The target is a cobalamin B12-binding domain protein from Ferroglobus.

Target sequence: MAEKKRRLRVLIAKTGLDGHDKAAKILALYLRNAGYEVLYTGLRRTIDEIVKTAIEEDVDVIGLSFYSGVHLPATQELMQKLKEANVEDIVVVVGGVIPKKDVKKLKEMGVAEVFPVGTRIDHVLDFFKKLEEEICHD

Starting nanobody, numbered sequentially along the chain: QVQLQESGGGLVQAGGSLRLSCAASGSLSSANSAGWYRQAPGKQREFVAISIGSFEKYAGSVKGRFTISRDNAKNTVYLQMNSLEPEDTAVYYCNVRYSRTYYWGQGTQVTVSA

Predicted complex (target, then binder):
Amino acid sequence: MAEKKRRLRVLIAKTGLDGHDKAAKILALYLRNAGYEVLYTGLRRTIDEIVKTAIEEDVDVIGLSFYSGVHLPATQELMQKLKEANVEDIVVVVGGVIPKKDVKKLKEMGVAEVFPVGTRIDHVLDFFKKLEEEICHD
Amino acid sequence: QVQLQESGGGLVQAGGSLRLSCAASGSLSSANSAGWYRQAPGKQREFVAISIGSFEKYAGSVKGRFTISRDNAKNTVYLQMNSLEPEDTAVYYCNVRYSRTYYWGQGTQVTVSA
Repeated sequence: MAEKKRRLRVLIAKTGLDGHDKAAKILALYLRNAGYEVLYTGLRRTIDEIVKTAIEEDVDVIGLSFYSGVHLPATQELMQKLKEANVEDIVVVVGGVIPKKDVKKLKEMGVAEVFPVGTRIDHVLDFFKKLEEEICHD
Repeated sequence: QVQLQESGGGLVQAGGSLRLSCAASGSLSSANSAGWYRQAPGKQREFVAISIGSFEKYAGSVKGRFTISRDNAKNTVYLQMNSLEPEDTAVYYCNVRYSRTYYWGQGTQVTVSA
């Protein structure tokens, strides 16, 4: 039997008081259907809880989903906590209601890609496909 | 399993340059990430630079001065350090991650004199 190739592990997370979870759940389903290993935190996790889960589950990617305008401070806190835990090799992406002016700010923090609302799902999936090809080897 | 060996450290005057190398005994193209950390005497180890596929991150204190690169054919990751300052003095460690396992080198000393 040929051994199965390693697949990306993706943690989809929501933090703060944001109660909008439909887009995050739909993304998780698309990623699972594409064959990735996907974990979804549920609503209202603290950044500490997200980091702990990411480390314990050995994820490759954290995807933060925002619909409440706290994307800059929450992402800054996430990046600082990953730095403090010496797991800066975890890739971070951000999606949701993200003003265009904030995309550059997020990338300057070390976010690999930003997917504002209206981004085509096939464009999002292309990012994950390329990342898997680059880091998941036999 | 995987052994990492840093080289290229030494004594350099402020404003100078050094190129660190880290040779891996395993395939570097199979790694999730390869990067550099440093530790000055009496301080905690701190992040310097990391390569994750085609994506690169740098600590703010070195951005614009240091460049990470790698040569997968030679299983070697490099750190080009330009415009060195005395505050860059530290032992520099190579780090490579394979899945859930982190491998560290023994370190190479960089000393930047005023």

Every structure and binding outcome here comes from computation, and none has been measured.

The first trial makes G53Y+S54I in the binder's CDR2. Gly53 grazes target Glu134 and Ile135, while Ser54 hydrogen-bonds to Glu134 through both backbone and side chain. The predicted effect on binding is strongly unfavorable, and the starting design remains the current lead. The variant has no reliable docked position. Isoleucine lacks serine's hydroxyl, and tyrosine may crowd the space around the glycine, so either could be responsible.

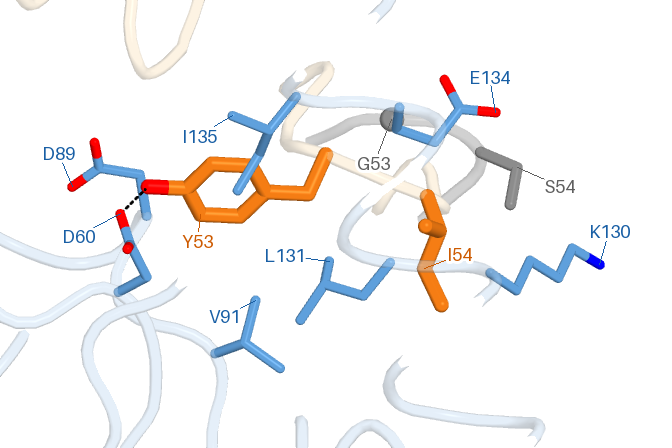
G53Y+S54I near target Glu134 and Ile135, with old side chains in gray, new ones in orange and target residues in blue. Each close-up shows one of several predicted models, with close polar atoms joined by dashes; some don't hold up in repeat predictions, and the text doesn't count them.

The second trial is K57D+R97A+S99D. Lys57 in CDR2 hydrogen-bonds to the backbone of target Glu88 and Ile90. In CDR3, Arg97 forms salt bridges with target Asp58 and Asp89, and Ser99 brushes target Arg6 and Asp58. The set is predicted to disfavor binding strongly, and the model cannot settle on a complex. Removing positive charge and adding negative charge probably suits this acidic surface poorly.

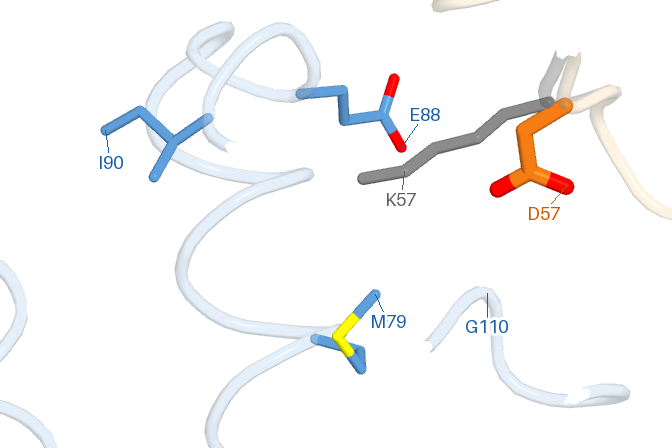
K57D, overlaid on the earlier pose, with target Glu88 and Ile90.

Next comes S33T+R97E+R100Y. Ser33 in CDR1 lightly touches target Asp89, Arg97 pairs with target Asp58 and Asp89, and Arg100 also pairs with Asp58. The modelled interface is plausibly far less stable, with no dependable arrangement of the two chains. A glutamate at 97 would face the aspartates that attracted arginine, making repulsion a likely cause, although the mutations are not separated.

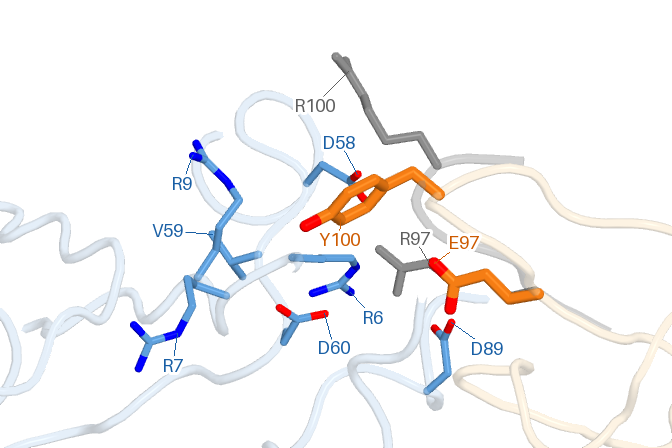
R97E+R100Y, overlaid on the earlier pose, with target Arg6, Asp58, Asp60 and Asp89.

S54Y+F55Y alters Ser54, the partner of target Glu134, and Phe55, which rests against target Ala112. The binder is predicted to underperform the current lead, and its placement is uncertain. Tyrosine retains a hydroxyl at 54 but holds it much farther from the backbone, perhaps too far to reproduce serine's bond.

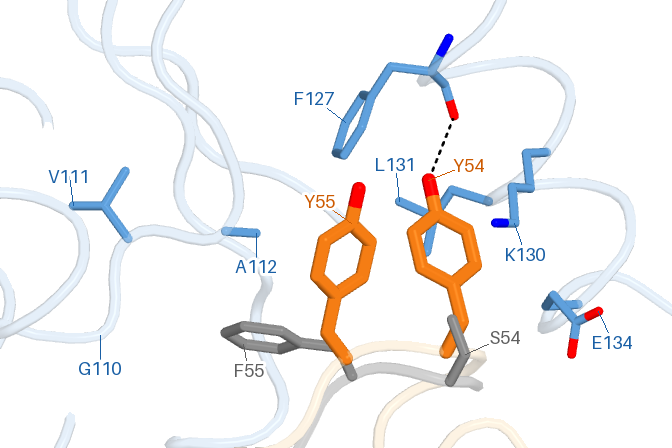
S54Y+F55Y with target Ala112 and Glu134.

I50N+I52H replaces two CDR2 isoleucines. Both lie against target Asp89, and Ile52 also reaches target Val91. Against the current lead, the pair likely loses on predicted binding by a wide margin. No clear binding mode emerges. Despite the nearby aspartate, these positions may need nonpolar packing that asparagine and histidine supply poorly.

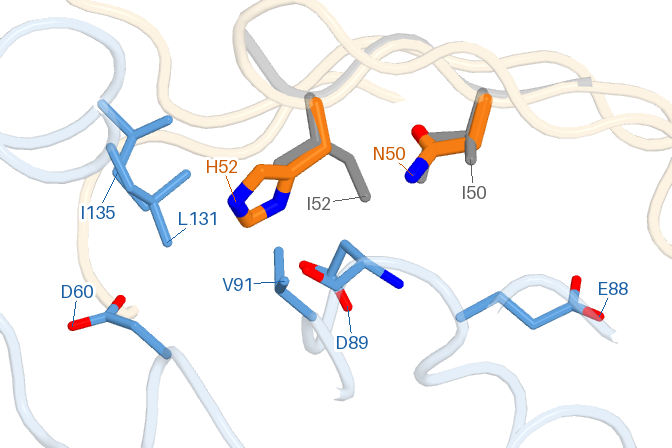
I50N+I52H, overlaid on the earlier pose, with target Asp89 and Val91.

In N32D+G53R, CDR1 residue Asn32 skims target Arg6, Asp60 and Ile135, and Gly53 lies close to target Glu134 and Ile135. The prediction is strongly unfavorable, and the docking is unresolved. Aspartate at 32 may repel Asp60, while arginine at 53 may be too large to benefit from the neighboring glutamate.

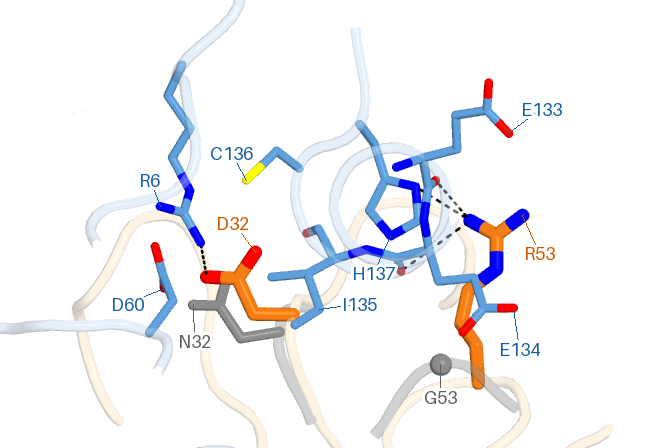
N32D+G53R with target Arg6, Asp60, Glu134 and Ile135.

N32D+G53E+Y102W changes the same two lightly contacting residues along with Tyr102 in CDR3, which packs against and hydrogen-bonds to target Asp89. The combination strongly disfavors binding in the model and yields no trustworthy complex. It adds acids near target acids and removes the tyrosine hydroxyl. Aromatic, basic and acidic replacements of Gly53 have now all accompanied large losses, suggesting limited room, though none is tested alone.

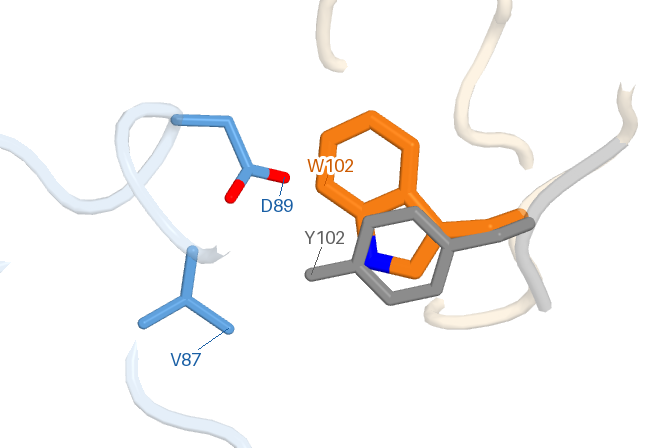
Y102W, overlaid on the earlier pose, with target Val87 and Asp89.

The next trial is S30I+F55Y+S99N. Ser30 in CDR1 grazes target His137, Phe55 contacts target Ala112, and Ser99 sits at the edge of target Arg6 and Asp58. The predicted interface is plausibly as stable as before, so the current lead stays. Tyr55 packs against target Val111 and Ala112 and hydrogen-bonds to the Gly110 backbone. Ile30 and Asn99 make no lasting contact, and binder Ser29 loses its backbone bond to His137, so gains and losses may cancel. This tolerance of Tyr55 points toward S54Y as the problem in the earlier pair.

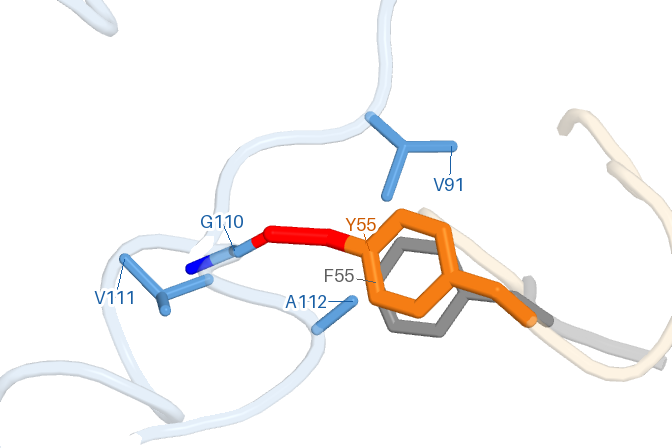
F55Y with target Gly110, Val111 and Ala112.

S30R+N32Y+I52V again changes Ser30, beside target His137, and Asn32, loosely placed by target Arg6, Asp60 and Ile135. It also shortens Ile52, which contacts target Asp89 and Val91. The binder is predicted to outperform the current lead and takes its place. Tyr32 hydrogen-bonds to Asp60 and packs against Asp60, Asp89 and Ile135. Val52 keeps the isoleucine's partners, and Arg30 only brushes target His137 and Asp138. Binder Phe55 gains packing with target Gly110 and Val111, while Lys57 loses its bond to target Ile90. A ring that fills space and delivers a hydroxyl at 32 is an attractive explanation, but the credit belongs to the set.

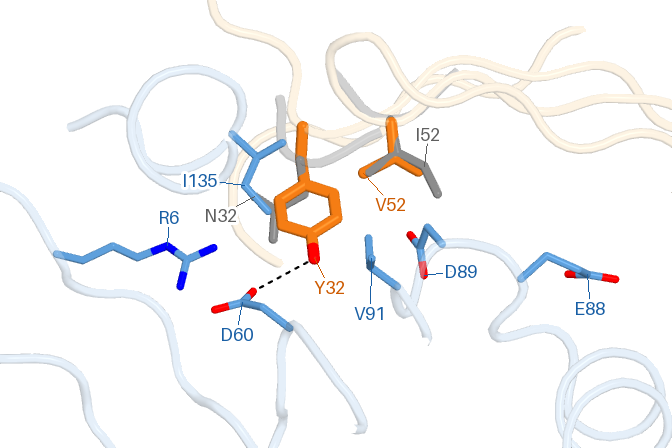
N32Y+I52V with target Asp60, Asp89, Val91 and Ile135.

A31P+I50V concerns Ala31, in slight contact with target His137, and Ile50, now packed against target Glu88 and Asp89. Against the current lead, it likely ties on predicted binding and is not retained. Pro31 has no consistent partner, while Val50 keeps both of isoleucine's. Binder Arg30 gains packing and a hydrogen bond with His137, and Lys57 gains packing with Glu88, without evident benefit. A smaller branched, nonpolar residue appears adequate at 50.

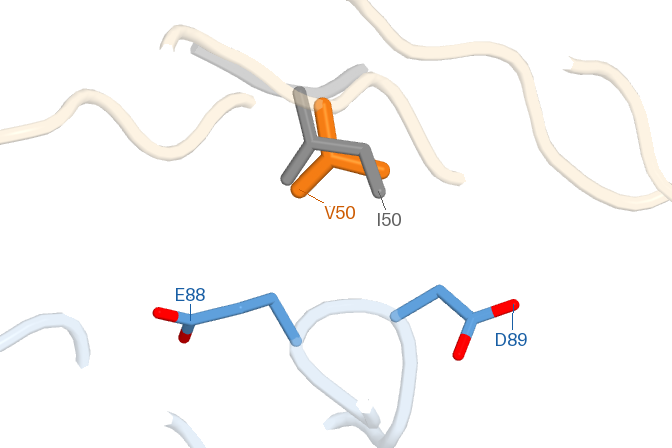
I50V with target Glu88 and Asp89.

A31S+R100Y also changes Ala31, beside target His137. Arg100 forms salt bridges with target Asp58 and Asp60 but lies close to the like charge of target Arg6. The predicted effect is favorable, and this variant becomes the current lead. Tyr100 hydrogen-bonds to Arg6, while Ser31 lightly touches target Glu134 and His137. Binder Lys57 regains its bond to target Ile90, and Ser33 loses one to target Asp89. Exchanging repulsion for a hydrogen bond may outweigh the lost salt bridges. Since R100Y also appeared in the third trial, that loss more probably reflects its companions, especially R97E.

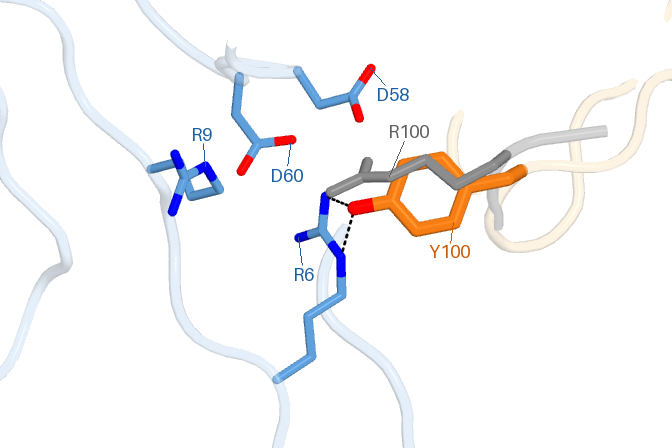
R100Y with target Arg6, Asp58 and Asp60.

F55V+E56I changes Phe55, which lies on target Ala112, and its CDR2 neighbor Glu56, which has no persistent target contact. The pair is predicted to favor binding and is carried into the current lead. Val55 packs against target Val91 as well as Ala112, and binder Val52 now reaches target Ile135. Ile56 remains out of steady contact. The compact valine may let the loop fit the nonpolar patch more closely, although removing an acid near an acidic target could also help.

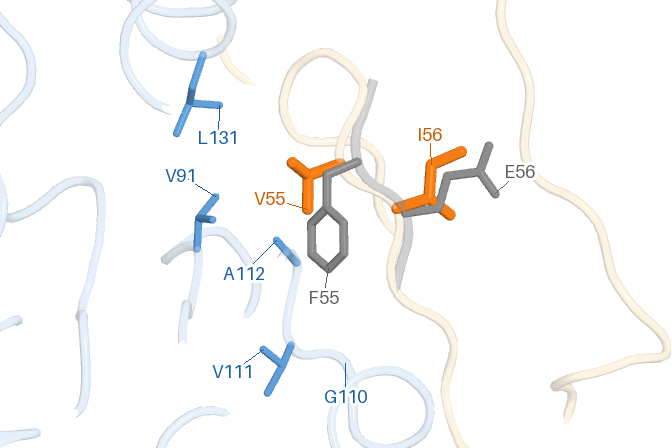
F55V+E56I with target Val91 and Ala112.

S31A+V55H replaces Ser31, at the margin of target Glu134 and His137, and Val55, seated on target Val91 and Ala112. The computed interface is plausibly much less stable, and the current lead stands. Ala31 grazes only Glu134, His55 keeps Ala112 but misses Val91, and binder Val52 loses target Ile135. Poorer nonpolar packing may contribute, but a cost from removing the serine cannot be excluded.

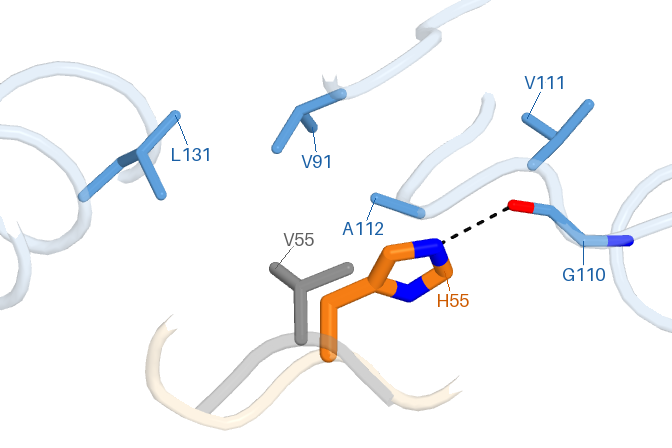
V55H with target Val91 and Ala112.

In Y32T+S54R, Tyr32 starts out bonded to target Asp60 and packed against Asp60 and Ile135, while Ser54 holds target Glu134. The binder is predicted to fall far short of the current lead. Thr32 packs against Ile135 and bonds to its backbone but misses Asp60, and Arg54 keeps only the backbone bond to Glu134. The binder shifts, and its framework Lys63 loses a bond to the target Glu108 backbone. Side-chain length seems to matter here, since even an opposite charge does not recover serine's side-chain bond.

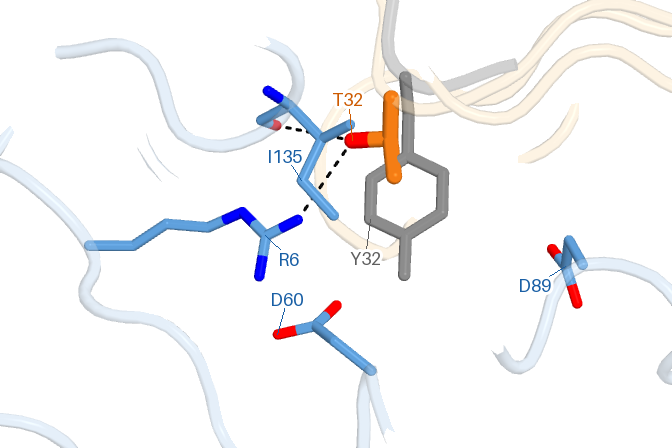
Y32T with target Asp60 and Ile135.

R30S+S54N+K57G changes residues that all make hydrogen bonds: Arg30 to the target Asp138 backbone, Ser54 to target Glu134, and Lys57 to the target Glu88 and Ile90 backbone. Against the current lead, it likely loses heavily on predicted binding. The model finds no convincing placement, perhaps because several polar anchors are disturbed together and positive charge is lost.

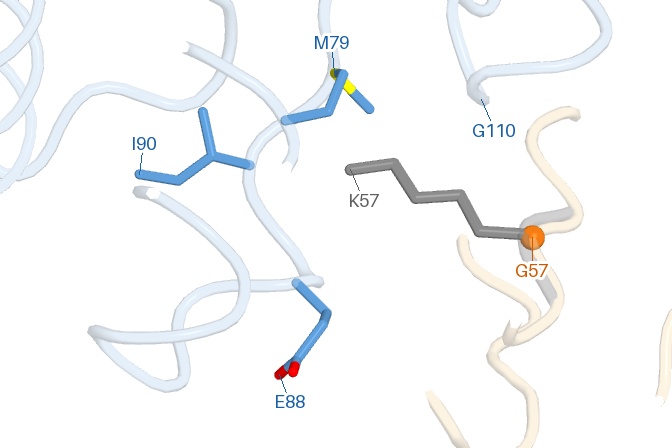
K57G, overlaid on the earlier pose, with target Glu88 and Ile90.

S31A+Y32V+V55F alters Ser31, near target Glu134 and His137, Tyr32, on target Asp60 and Ile135, and Val55, on target Val91 and Ala112. The predicted result is strongly unfavorable. Ala31 brushes His137, Val32 retains only Ile135, and Phe55 contacts target Val111 and Ala112 but not Val91. On the binder, Lys57, Lys63 and Tyr100 lose bonds to target Ile90, Glu108 and Arg6, respectively, while Ser29 gains a bond to His137 and Arg97 a salt bridge to Asp60. Earlier leads accommodate both Ala31 and Phe55, so losing Tyr32 may account for much of the decline.

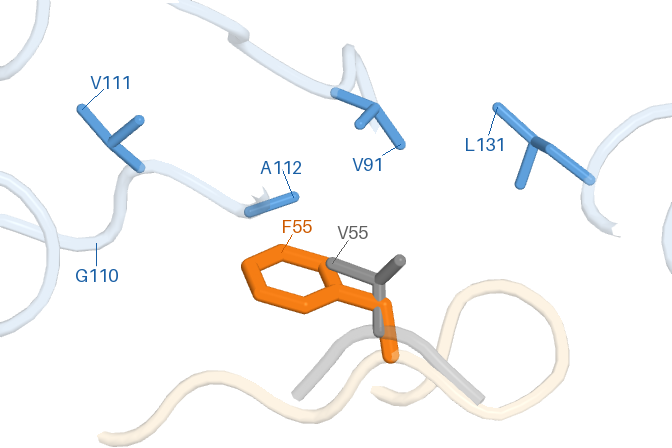
V55F with target Val91, Val111 and Ala112.

S29R+Y32T+Y102H changes Ser29, which skims target His137, and the tyrosines that bond to target Asp60 and Asp89. The set is predicted to disfavor binding strongly, leaving the current lead in place. Arg29 makes a backbone bond to His137, and Thr32 bonds to target Arg6 and the Ile135 backbone, but His102 hardly reaches Asp89. Binder Tyr100 loses its bond to Arg6, while Arg30 gains packing with His137 and Arg97 pairs with Asp60. The new contacts apparently cannot replace those of the tyrosines.

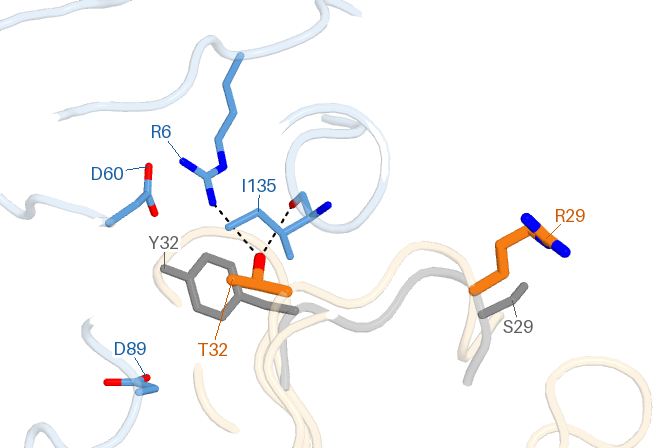
S29R+Y32T with target Arg6, Asp60 and Ile135.

The best design overall carries S30R+A31S+N32Y+I52V+F55V+E56I+R100Y. It is predicted to bind far better than the starting nanobody, with a confidently modelled interface.

Final sequence: QVQLQESGGGLVQAGGSLRLSCAASGSLSRSYSAGWYRQAPGKQREFVAISVGSVIKYAGSVKGRFTISRDNAKNTVYLQMNSLEPEDTAVYYCNVRYSYTYYWGQGTQVTVSA

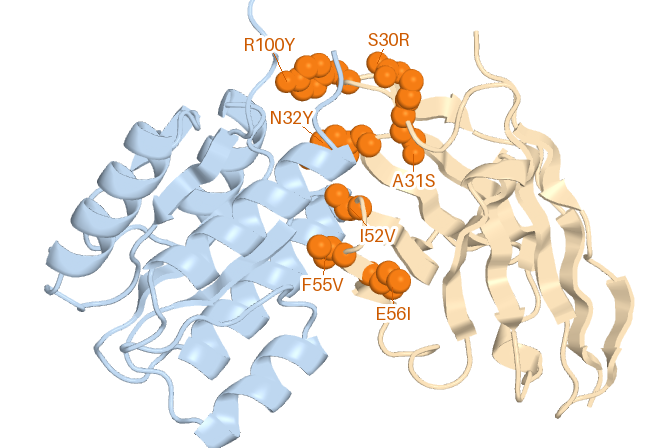
The whole final complex, with the target in pale blue, the binder in pale orange and side chains that differ from the start as orange spheres.

The predictions favor a binder that meets this target's acids with well-placed hydrogen-bond donors and its nonpolar patch with compact side chains, though every position is judged from combined mutations. Binder Tyr32 bridges target Asp60 and Ile135, Tyr102 and Arg97 hold target Asp89, and Ser54 supplies a short hydroxyl for target Glu134. Lys57 and Arg30 reach target backbone, while framework Tyr37, Phe47 and Lys63 add contacts at target Glu88 and Glu108. Branched nonpolar residues suit binder positions 50, 52 and 55, with the valines at 52 and 55 together covering target Val91, Ala112 and Ile135. Near target Arg6, neutral Tyr100 is favored, alongside Ser31; Ile56 is retained without a clear contact role.

The predictions argue against adding acids at binder positions 32, 57 or 97, enlarging Gly53, replacing Ser54, shrinking Tyr32, or putting polar residues at 50 and 52. Positive charge appears useful where it meets an acid or backbone carbonyl, but adding it is no substitute for a close fit.